Substitutions in a nanobody directed at a peroxiredoxin

The target was a peroxiredoxin from the Terrabacteria group, possibly a single domain of it: MTGKAVISLTTGLEDPERVTVAFLVAVGAAEEGRPTLMFLTKEAVRLVVPGTATGTACTGCPPLETLMKRYRAAGGTYLACPICVDAKGLDGTGFIDGAEVGGTVPMWRWIGDEGATTFSY

The starting nanobody, numbered sequentially like the target and not by an antibody scheme, was: QVQLVESGGGLVQSGDSLRLSCTASGRDFRFNLMGWYRQAPGKRRELVADIFLFGTTLYADSVKGRFTISRDNTKDTVYLQMNSLKPEDTAVYYCNAVASRDDEEYWGKGTQVTVSS

Modelled complex:
Amino acid sequence: MTGKAVISLTTGLEDPERVTVAFLVAVGAAEEGRPTLMFLTKEAVRLVVPGTATGTACTGCPPLETLMKRYRAAGGTYLACPICVDAKGLDGTGFIDGAEVGGTVPMWRWIGDEGATTFSY
Amino acid sequence: QVQLVESGGGLVQSGDSLRLSCTASGRDFRFNLMGWYRQAPGKRRELVADIFLFGTTLYADSVKGRFTISRDNTKDTVYLQMNSLKPEDTAVYYCNAVASRDDEEYWGKGTQVTVSS
Repeated sequence: MTGKAVISLTTGLEDPERVTVAFLVAVGAAEEGRPTLMFLTKEAVRLVVPGTATGTACTGCPPLETLMKRYRAAGGTYLACPICVDAKGLDGTGFIDGAEVGGTVPMWRWIGDEGATTFSY
Repeated sequence: QVQLVESGGGLVQSGDSLRLSCTASGRDFRFNLMGWYRQAPGKRRELVADIFLFGTTLYADSVKGRFTISRDNTKDTVYLQMNSLKPEDTAVYYCNAVASRDDEEYWGKGTQVTVSS
């Protein structure tokens, strides 16, 4: 029994509260020992560029960089959609630790036959 | 044209080790995912192990702790180290690669691994 989680995040820092909520959910899953993947599309792919999260803390929110450090320390991973990465002029070679590039085929491979609890933001 | 060429299969005894390799050629794009699947007679093809471009790995539960996947991105080559082999590991092992641009999948022709008791 794997108890995997996938958090689909399409929003970047144009809505830092939504991003923060997505990371709170992801941290919660990973810290309970669930294999956890954040599938990043649209503006969210920028979140795995080093430095992007620095200084982000919406009113009443934990700092985003702190949540991202907790997420990775708990074994959390990211998959950034290559179409979106290309559209933003990125190539993935400088992404933060734990980030991979791949679309829906690698995402479904990650989920596998066991399935996953999914959340969308 | 992408071609995936497997090597390293063979006949071994239970408890032995084998190392499979698979080299991709024919494209200047990277493969975000490379891996190994296997198919025994009368069974469906199943995942053995996958490895992402930057090193994240996936394993079938049946091989965890016994098999190790790795890749050499300078040679576009993926390896599967198979230790403590069991008769249940007997199958044709297929190399798989997923292209960076369109998630297009490529498959090798397969290499036979036979584990006798």

Every structure and every effect on binding described here was predicted by computer, and none was measured.

Candidate 1 carried F52->K in CDR2 of the binder, where the phenylalanine had rested against target L79, E100 and P106. Relative to the starting design, which served as the baseline, the substitution was predicted to be severely damaging. No reliable binding arrangement emerged. Although lysine could in principle pair with target E100, its flexible, charged chain was probably a poor replacement for a flat ring lying against leucine and proline.

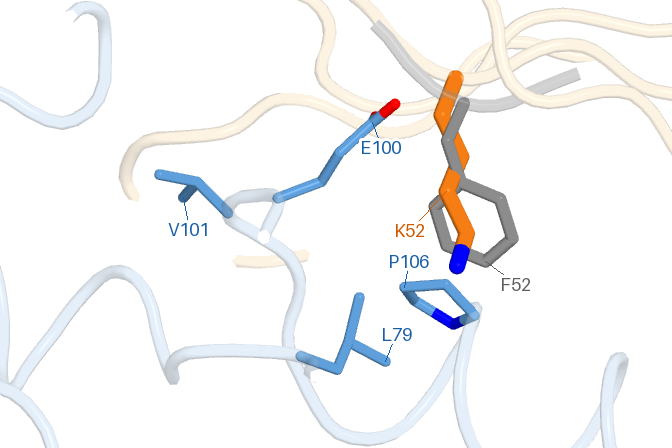
Binder F52->K near target L79, E100, V101 and P106, with the old side chain in gray, the new one in orange and target residues in blue. Only one of the repeated predictions is pictured each time, with dashes for its possible hydrogen bonds; the text goes by what most predictions agree on, which may be fewer bonds.

Candidate 2 tested F52->R, removing the same ring from target L79, E100 and P106. The modelled interface deteriorated sharply, and the nanobody could not be placed with confidence. Arginine has a planar tip, but it is charged and costly to bury. Together with lysine, it suggested that nonpolar contact mattered more here than a positive charge near target E100.

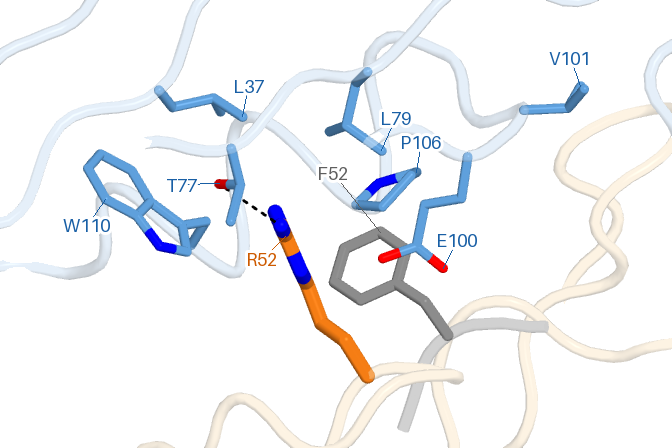
Binder F52->R with surrounding target residues, including L79, E100, P106 and W110.

Candidate 3 combined L33->M, F52->P and D103->W. Besides the contacts of binder F52, these involved CDR1 residue L33, which lay against target P106 and R109, and CDR3 residue D103, which hydrogen-bonded to the backbone of target G103, T104 and V105. The set was computed to be highly unfavorable and gave no dependable complex. Loss of the ring was a plausible cause, as was loss of an aspartate suited to the backbone NH groups exposed at the start of a helix, but the effects could not be separated.

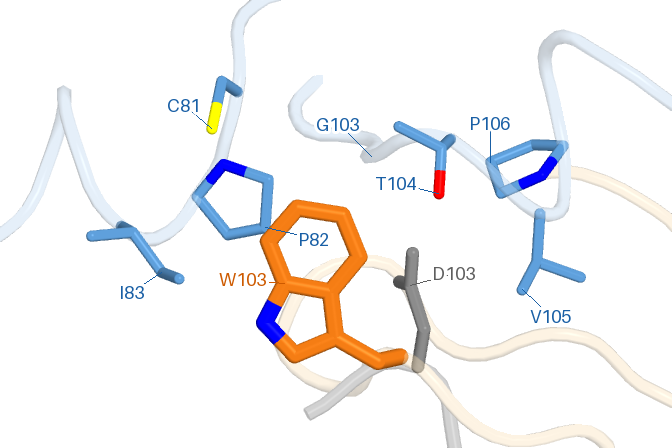
Binder D103->W beside target P82, G103, T104, V105 and P106.

Candidate 4 contained F29->V, F52->Y and L58->I. In the binder, F29 had no lasting target contact, F52 covered target L79, E100 and P106, and L58 in CDR2 touched target W110. The combination was predicted to be tolerated, with no clear gain, and was not adopted. Binder Y52 preserved the ring's contacts and added a hydrogen bond to the backbone of target P106, while I58 still reached target W110 and V29 stayed unengaged. Contacts with target G92 and V105 were lost elsewhere, perhaps offsetting the new bond.

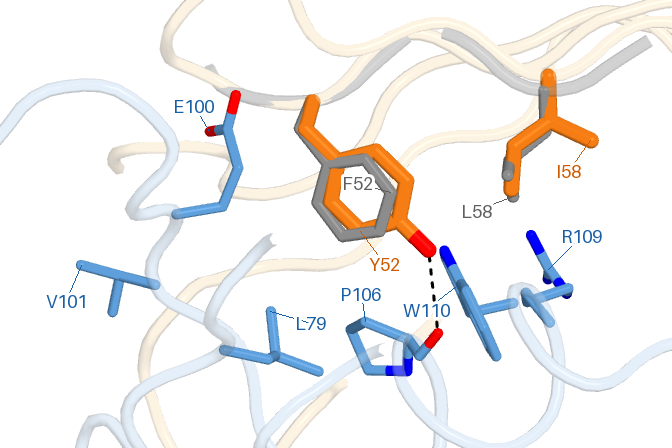
Binder F52->Y and L58->I with target L79, E100, P106, R109 and W110.

Candidate 5 joined F52->Y and L58->I to N32->P, replacing a CDR1 asparagine that had touched target V101. The modelled interface was of much the same quality, and the baseline stood. Binder P32 met target G102 instead, Y52 again bonded to the backbone of target P106, and I58 lost steady contact with target W110. Binder S100 also reached target P82, and D103 gained a hydrogen bond to target T104. Gains and losses apparently balanced.

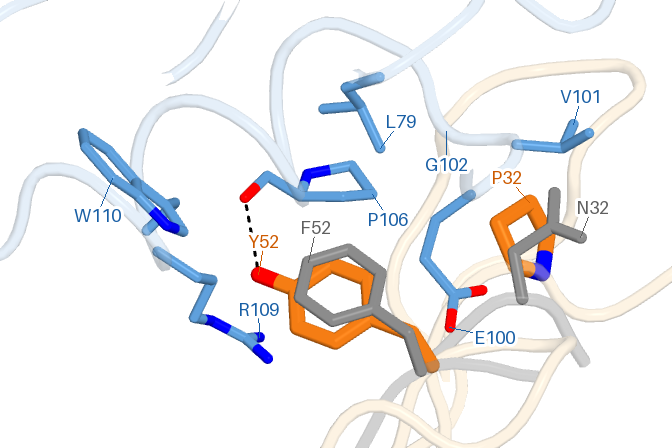
Binder F52->Y and N32->P with target L79, E100, V101, G102 and P106.

Candidate 6 comprised N32->V, F52->Y and V98->I. Binder N32 had contacted target V101, F52 had contacted target L79, E100 and P106, and V98 in CDR3 had lain against target V105 and P106. This set was predicted to be advantageous, and all three substitutions entered the baseline. Binder V32 spanned target V101 and G102, Y52 hydrogen-bonded to the backbone of target P106 and W110, and I98 kept the partners of valine. Since tyrosine had brought no clear gain in earlier combinations, the added nonpolar surface at binder positions 32 and 98 may have contributed, although neither substitution was isolated.

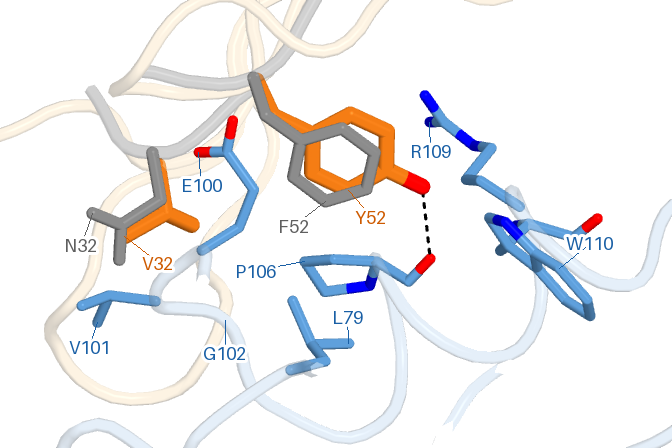
Binder F52->Y and N32->V with target L79, E100, V101, G102, P106 and W110.

Candidate 7 introduced Y52->H, G55->R and D103->T. Binder Y52 had supplied ring contacts and hydrogen bonds around target P106, G55 in CDR2 had bonded through its backbone to target E100, and D103 had engaged the backbone of target T104 and V105. The substitutions were computed to be strongly unfavorable, leaving no trustworthy binding geometry. Histidine is smaller and more polar than tyrosine, arginine may have strained a turn suited to glycine, and threonine lacks the charge of aspartate. Any of these could have been responsible.

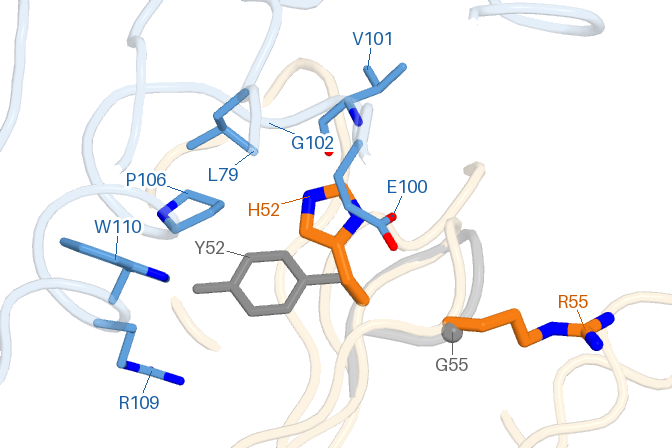
Binder Y52->H and G55->R, superposed on the baseline complex, with target L79, E100, P106 and W110.

Candidate 8 carried F54->L, I98->G and E105->M. Binder F54 in CDR2 had lain against target E100 and bonded to it through the backbone, I98 had covered target V105 and P106, and E105 in CDR3 had formed a salt bridge with target R109. The modelled interface deteriorated greatly. Binder L54 retained target E100 and reached T93, but G98 made no steady contact, and M105 exchanged the salt bridge for contact with target V105. The binder also lost its contacts with target W110. Stripping away both a hydrophobic side chain and a charge pair probably outweighed a new salt bridge between binder R30 and target D86.

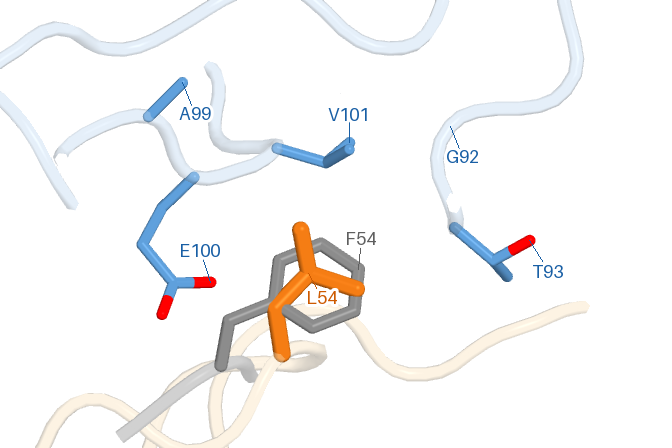
Binder F54->L beside target G92, T93, A99, E100 and V101.

In candidate 9 the substitutions were Y52->S, G55->K and N96->E. They removed the binder's ring from target L79, E100 and P106, the glycine bonded to target E100, and a CDR3 asparagine hydrogen-bonded to target R109. The predicted effect was very damaging, and no credible complex was obtained. Glutamate might have complemented target R109, but that could not be assessed. The result was consistent with a need for a large aromatic residue at binder position 52, without singling it out.

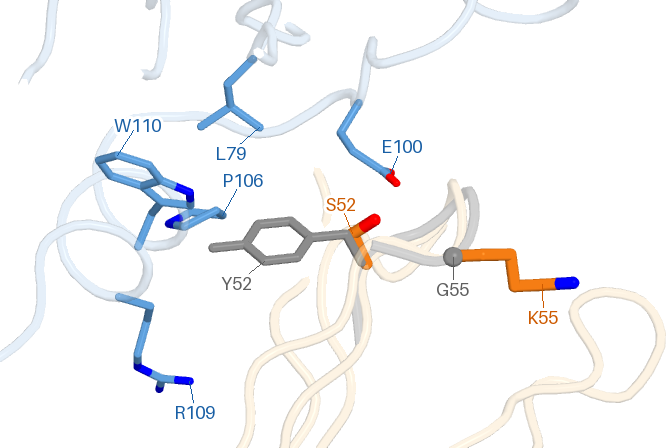
Binder Y52->S and G55->K, overlaid on the baseline complex, with target L79, E100, P106, R109 and W110.

Candidate 10 isolated L58->I, at the binder leucine touching target W110. The substitution was computed to be neutral and was not retained. Isoleucine met the same tryptophan, suggesting that either branched hydrocarbon could serve in this setting.

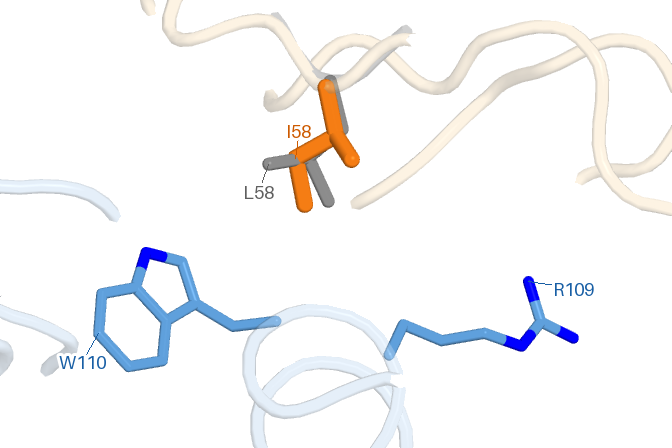
Binder L58->I next to target R109 and W110.

Candidate 11 combined L53->S, I98->V and R101->Y. Binder L53 in CDR2 had bonded to target E100 through its backbone, I98 had touched target V105 and P106, and R101 in CDR3 had no stable partner. The set was predicted to be tolerated without benefit, so the baseline remained. The nanobody shifted on the target, with S53 hydrogen-bonding to target E100, V98 keeping only target V105, and Y101 grazing target P82. Binder V32 left target V101 for E100 and P106. With so much rearranged, a helpful substitution could have been masked by the others.

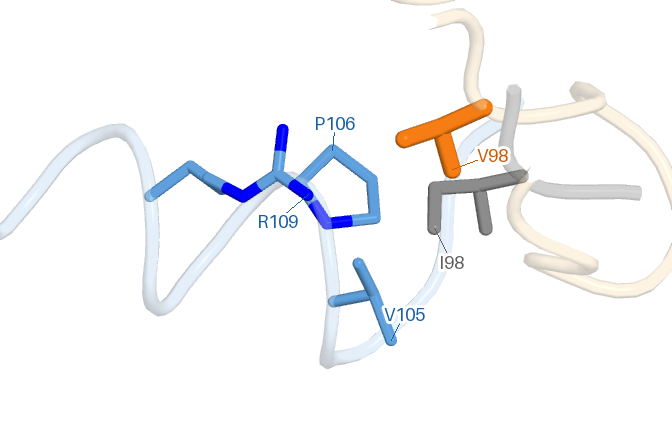
Binder I98->V with target V105, P106 and R109.

Candidate 12 contained V32->H, F54->R and E105->Q. Binder V32 had covered target V101 and G102, F54 had adjoined target E100, and E105 had paired with target R109. These substitutions were computed to be markedly unfavorable. Binder R54 formed hydrogen bonds to the backbone of target F95, I96 and A99, but H32 disengaged, Q105 touched target V105 in place of the salt bridge, and Y52 lost its bonds to the target backbone. The new bonds at one edge apparently could not compensate for disruption of the central contacts.

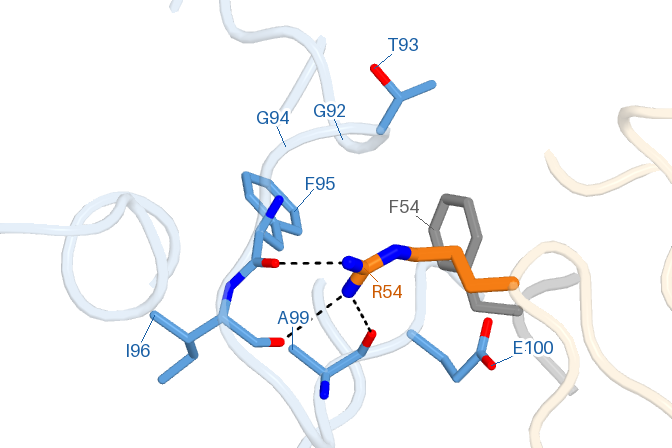
Binder F54->R with target G92, T93, F95, I96, A99 and E100.

Candidate 13 tested L53->S alone, where the binder leucine had engaged target E100 only through its backbone. The modelled interface improved, and this design became the baseline. Binder S53 hydrogen-bonded to target E100, R30 in CDR1 gained a salt bridge to the same glutamate, and V32 reached target E100 and P106. In exchange, binder Y52 lost contact with target L79 and E100, and L33 with target P106. A small hydroxyl-bearing side chain probably suited the carboxylate better than leucine did and left room for the arginine to approach.

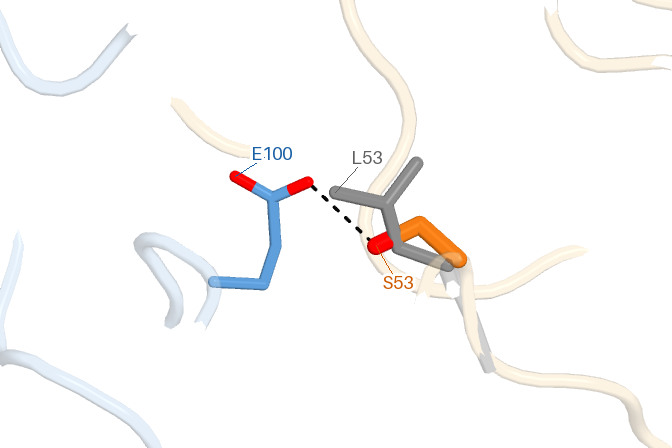
Binder L53->S beside target E100, with the earlier binder superposed on the candidate's complex.

Candidate 14 brought together F29->S, L58->I and R101->S. In the baseline, binder F29 had no steady partner, L58 only brushed target K4, R109 and W110, and R101 formed a salt bridge with target D86. The combination was predicted to be advantageous, and all three substitutions were carried forward. Binder I58 settled against target W110, S29 remained unengaged, and S101 made only glancing contact with target P82 and D86. The salt bridge was thus dispensable in this combination. Firmer contact with the tryptophan may have helped, but L58->I had been neutral on the previous backgrounds, and the contacts did not fully explain the gain.

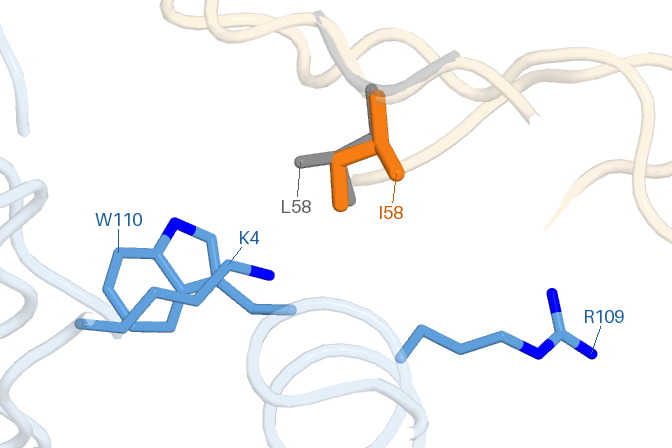
Binder L58->I with target K4, R109 and W110.

Candidate 15 carried D50->W, replacing a CDR2 aspartate that lay just within reach of target R109. The substitution was computed to make little difference and was not adopted. Binder W50 and I98 both came against target R109, while framework residue Y37 lost its hydrogen bond to it. One way of holding the arginine seemed to have been traded for another of similar value.

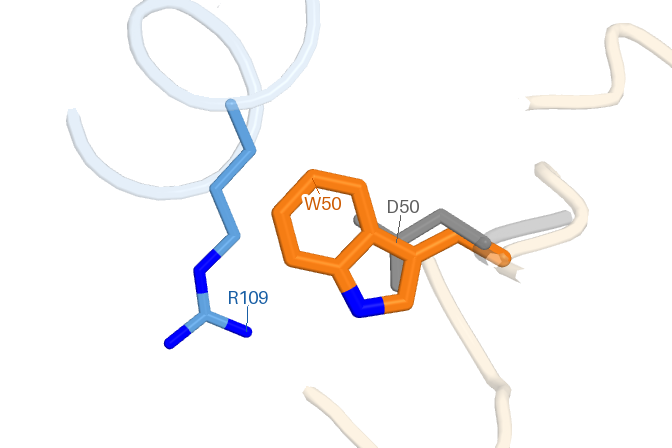
Binder D50->W next to target R109.

Candidate 16 introduced I98->N at the binder isoleucine resting on target V105. The modelled interface deteriorated substantially. The asparagine touched target P106 instead, and binder D103 lost its hydrogen bonds to the backbone of target G103 and T104. New contacts, including a salt bridge between binder D50 and target R109, did not make up the deficit. Target V105 appeared to need a nonpolar partner, which valine and isoleucine had provided and glycine and asparagine had not.

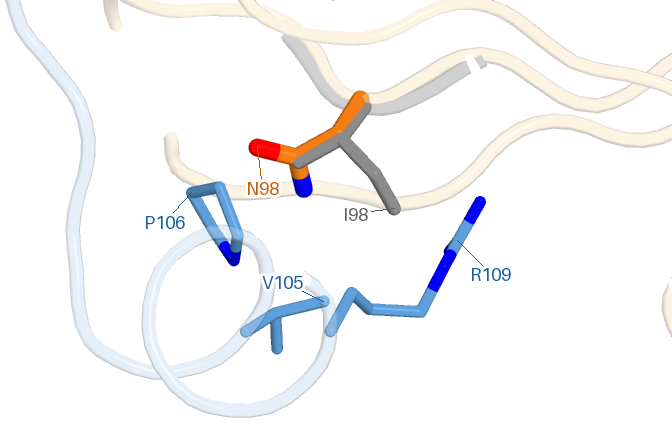
Binder I98->N with target V105, P106 and R109.

Candidate 17 tested S100->D in CDR3. The binder serine had hydrogen-bonded to target E100 and to the backbone of target V101, against which it also rested. The substitution was predicted to be damaging. Aspartate still touched target V101 but lost the hydrogen bonds and placed a negative charge close to target E100, making repulsion a likely cause. Binder V32 also lost contact with target G102.

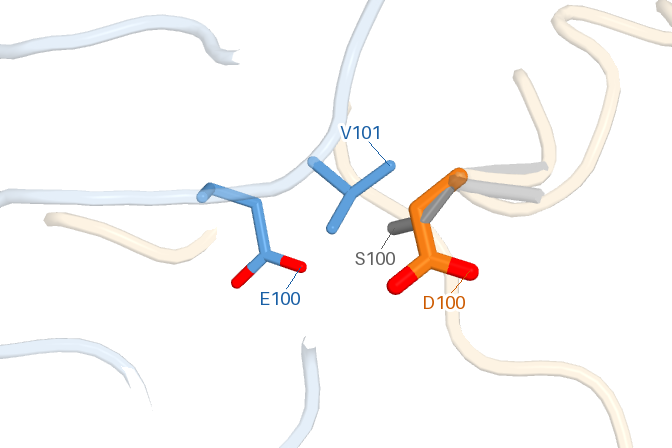
Binder S100->D beside target E100 and V101.

Candidate 18 carried S100->A, deleting the hydroxyl from the binder serine that bonded to target E100 and V101. This was predicted to be tolerated, though without a gain, and serine was kept. Alanine retained contact with target V101, while the hydrogen bonds and the contact between binder V32 and target G102 disappeared. Because aspartate had lost the same interactions, its penalty probably arose from its charge or added bulk.

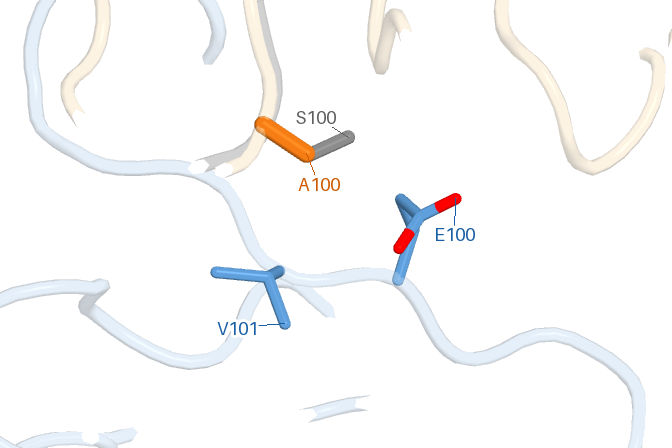
Binder S100->A beside target E100 and V101.

Candidate 19 comprised R30->K, L33->E and S100->N. Binder R30 had paired with target E100, touched T93 and bonded to the backbone of G92. Binder L33 had lain against target R109, and S100 had engaged target E100 and V101. The set was computed to be unfavorable. Binder E33 gained a salt bridge to target R109 and N100 kept a hydrogen bond to target E100, but K30 held no steady contact and Y52 no longer rested on target P106. Lysine's inability to reproduce the arginine's interactions was one plausible cause, although no substitution was tested alone.

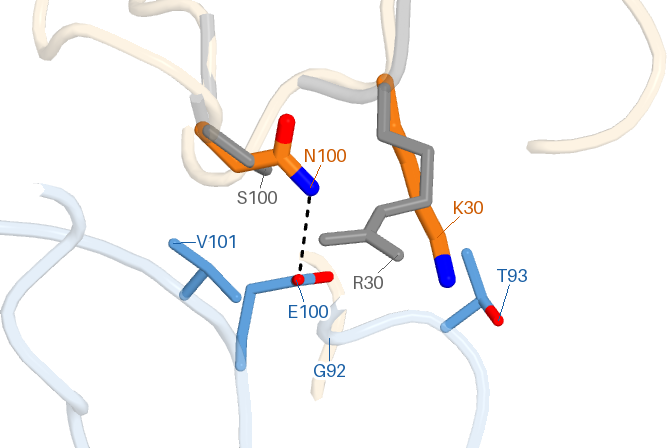
Binder S100->N and R30->K with target G92, T93, E100 and V101.

The best design overall was candidate 14, which differed from the start by F29->S, N32->V, F52->Y, L53->S, L58->I, V98->I and R101->S. Its modelled interface was greatly improved over the starting one and was predicted with confidence.

Its sequence was: QVQLVESGGGLVQSGDSLRLSCTASGRDSRFVLMGWYRQAPGKRRELVADIYSFGTTIYADSVKGRFTISRDNTKDTVYLQMNSLKPEDTAVYYCNAIASSDDEEYWGKGTQVTVSS

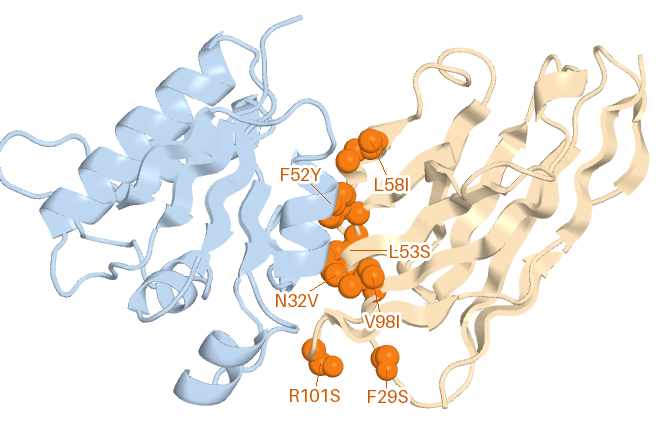
The whole final complex, with the target in pale blue, the binder in pale orange and side chains that differ from the start as orange spheres.

Taken together, the predictions favored a binder that covered the target helix bearing V105, P106, R109 and W110 with nonpolar side chains. The clearest preferences were for a large aromatic ring at binder position 52, with tyrosine able to bond to the target backbone, and for isoleucine or valine at position 98 against target V105. Binder V32 extended this surface over target V101, G102 and P106, leucine or isoleucine at position 58 met target W110, and F54 lay across target T77, L79, G98 and E100.

Around these contacts, the predictions favored hydrogen-bond donors and a positive charge for target E100, supplied by binder S53 and R30, and a small uncharged residue such as serine or alanine at binder position 100. The best design also held target R109 with binder L33, Y37, N96 and E105, and the backbone of target G103 to V105 with binder D103, although the value of these residues was not tested singly. The substitutions most clearly to avoid were a positive charge in place of the ring at binder position 52, a polar residue such as asparagine at position 98, and a negative charge at position 100 facing target E100.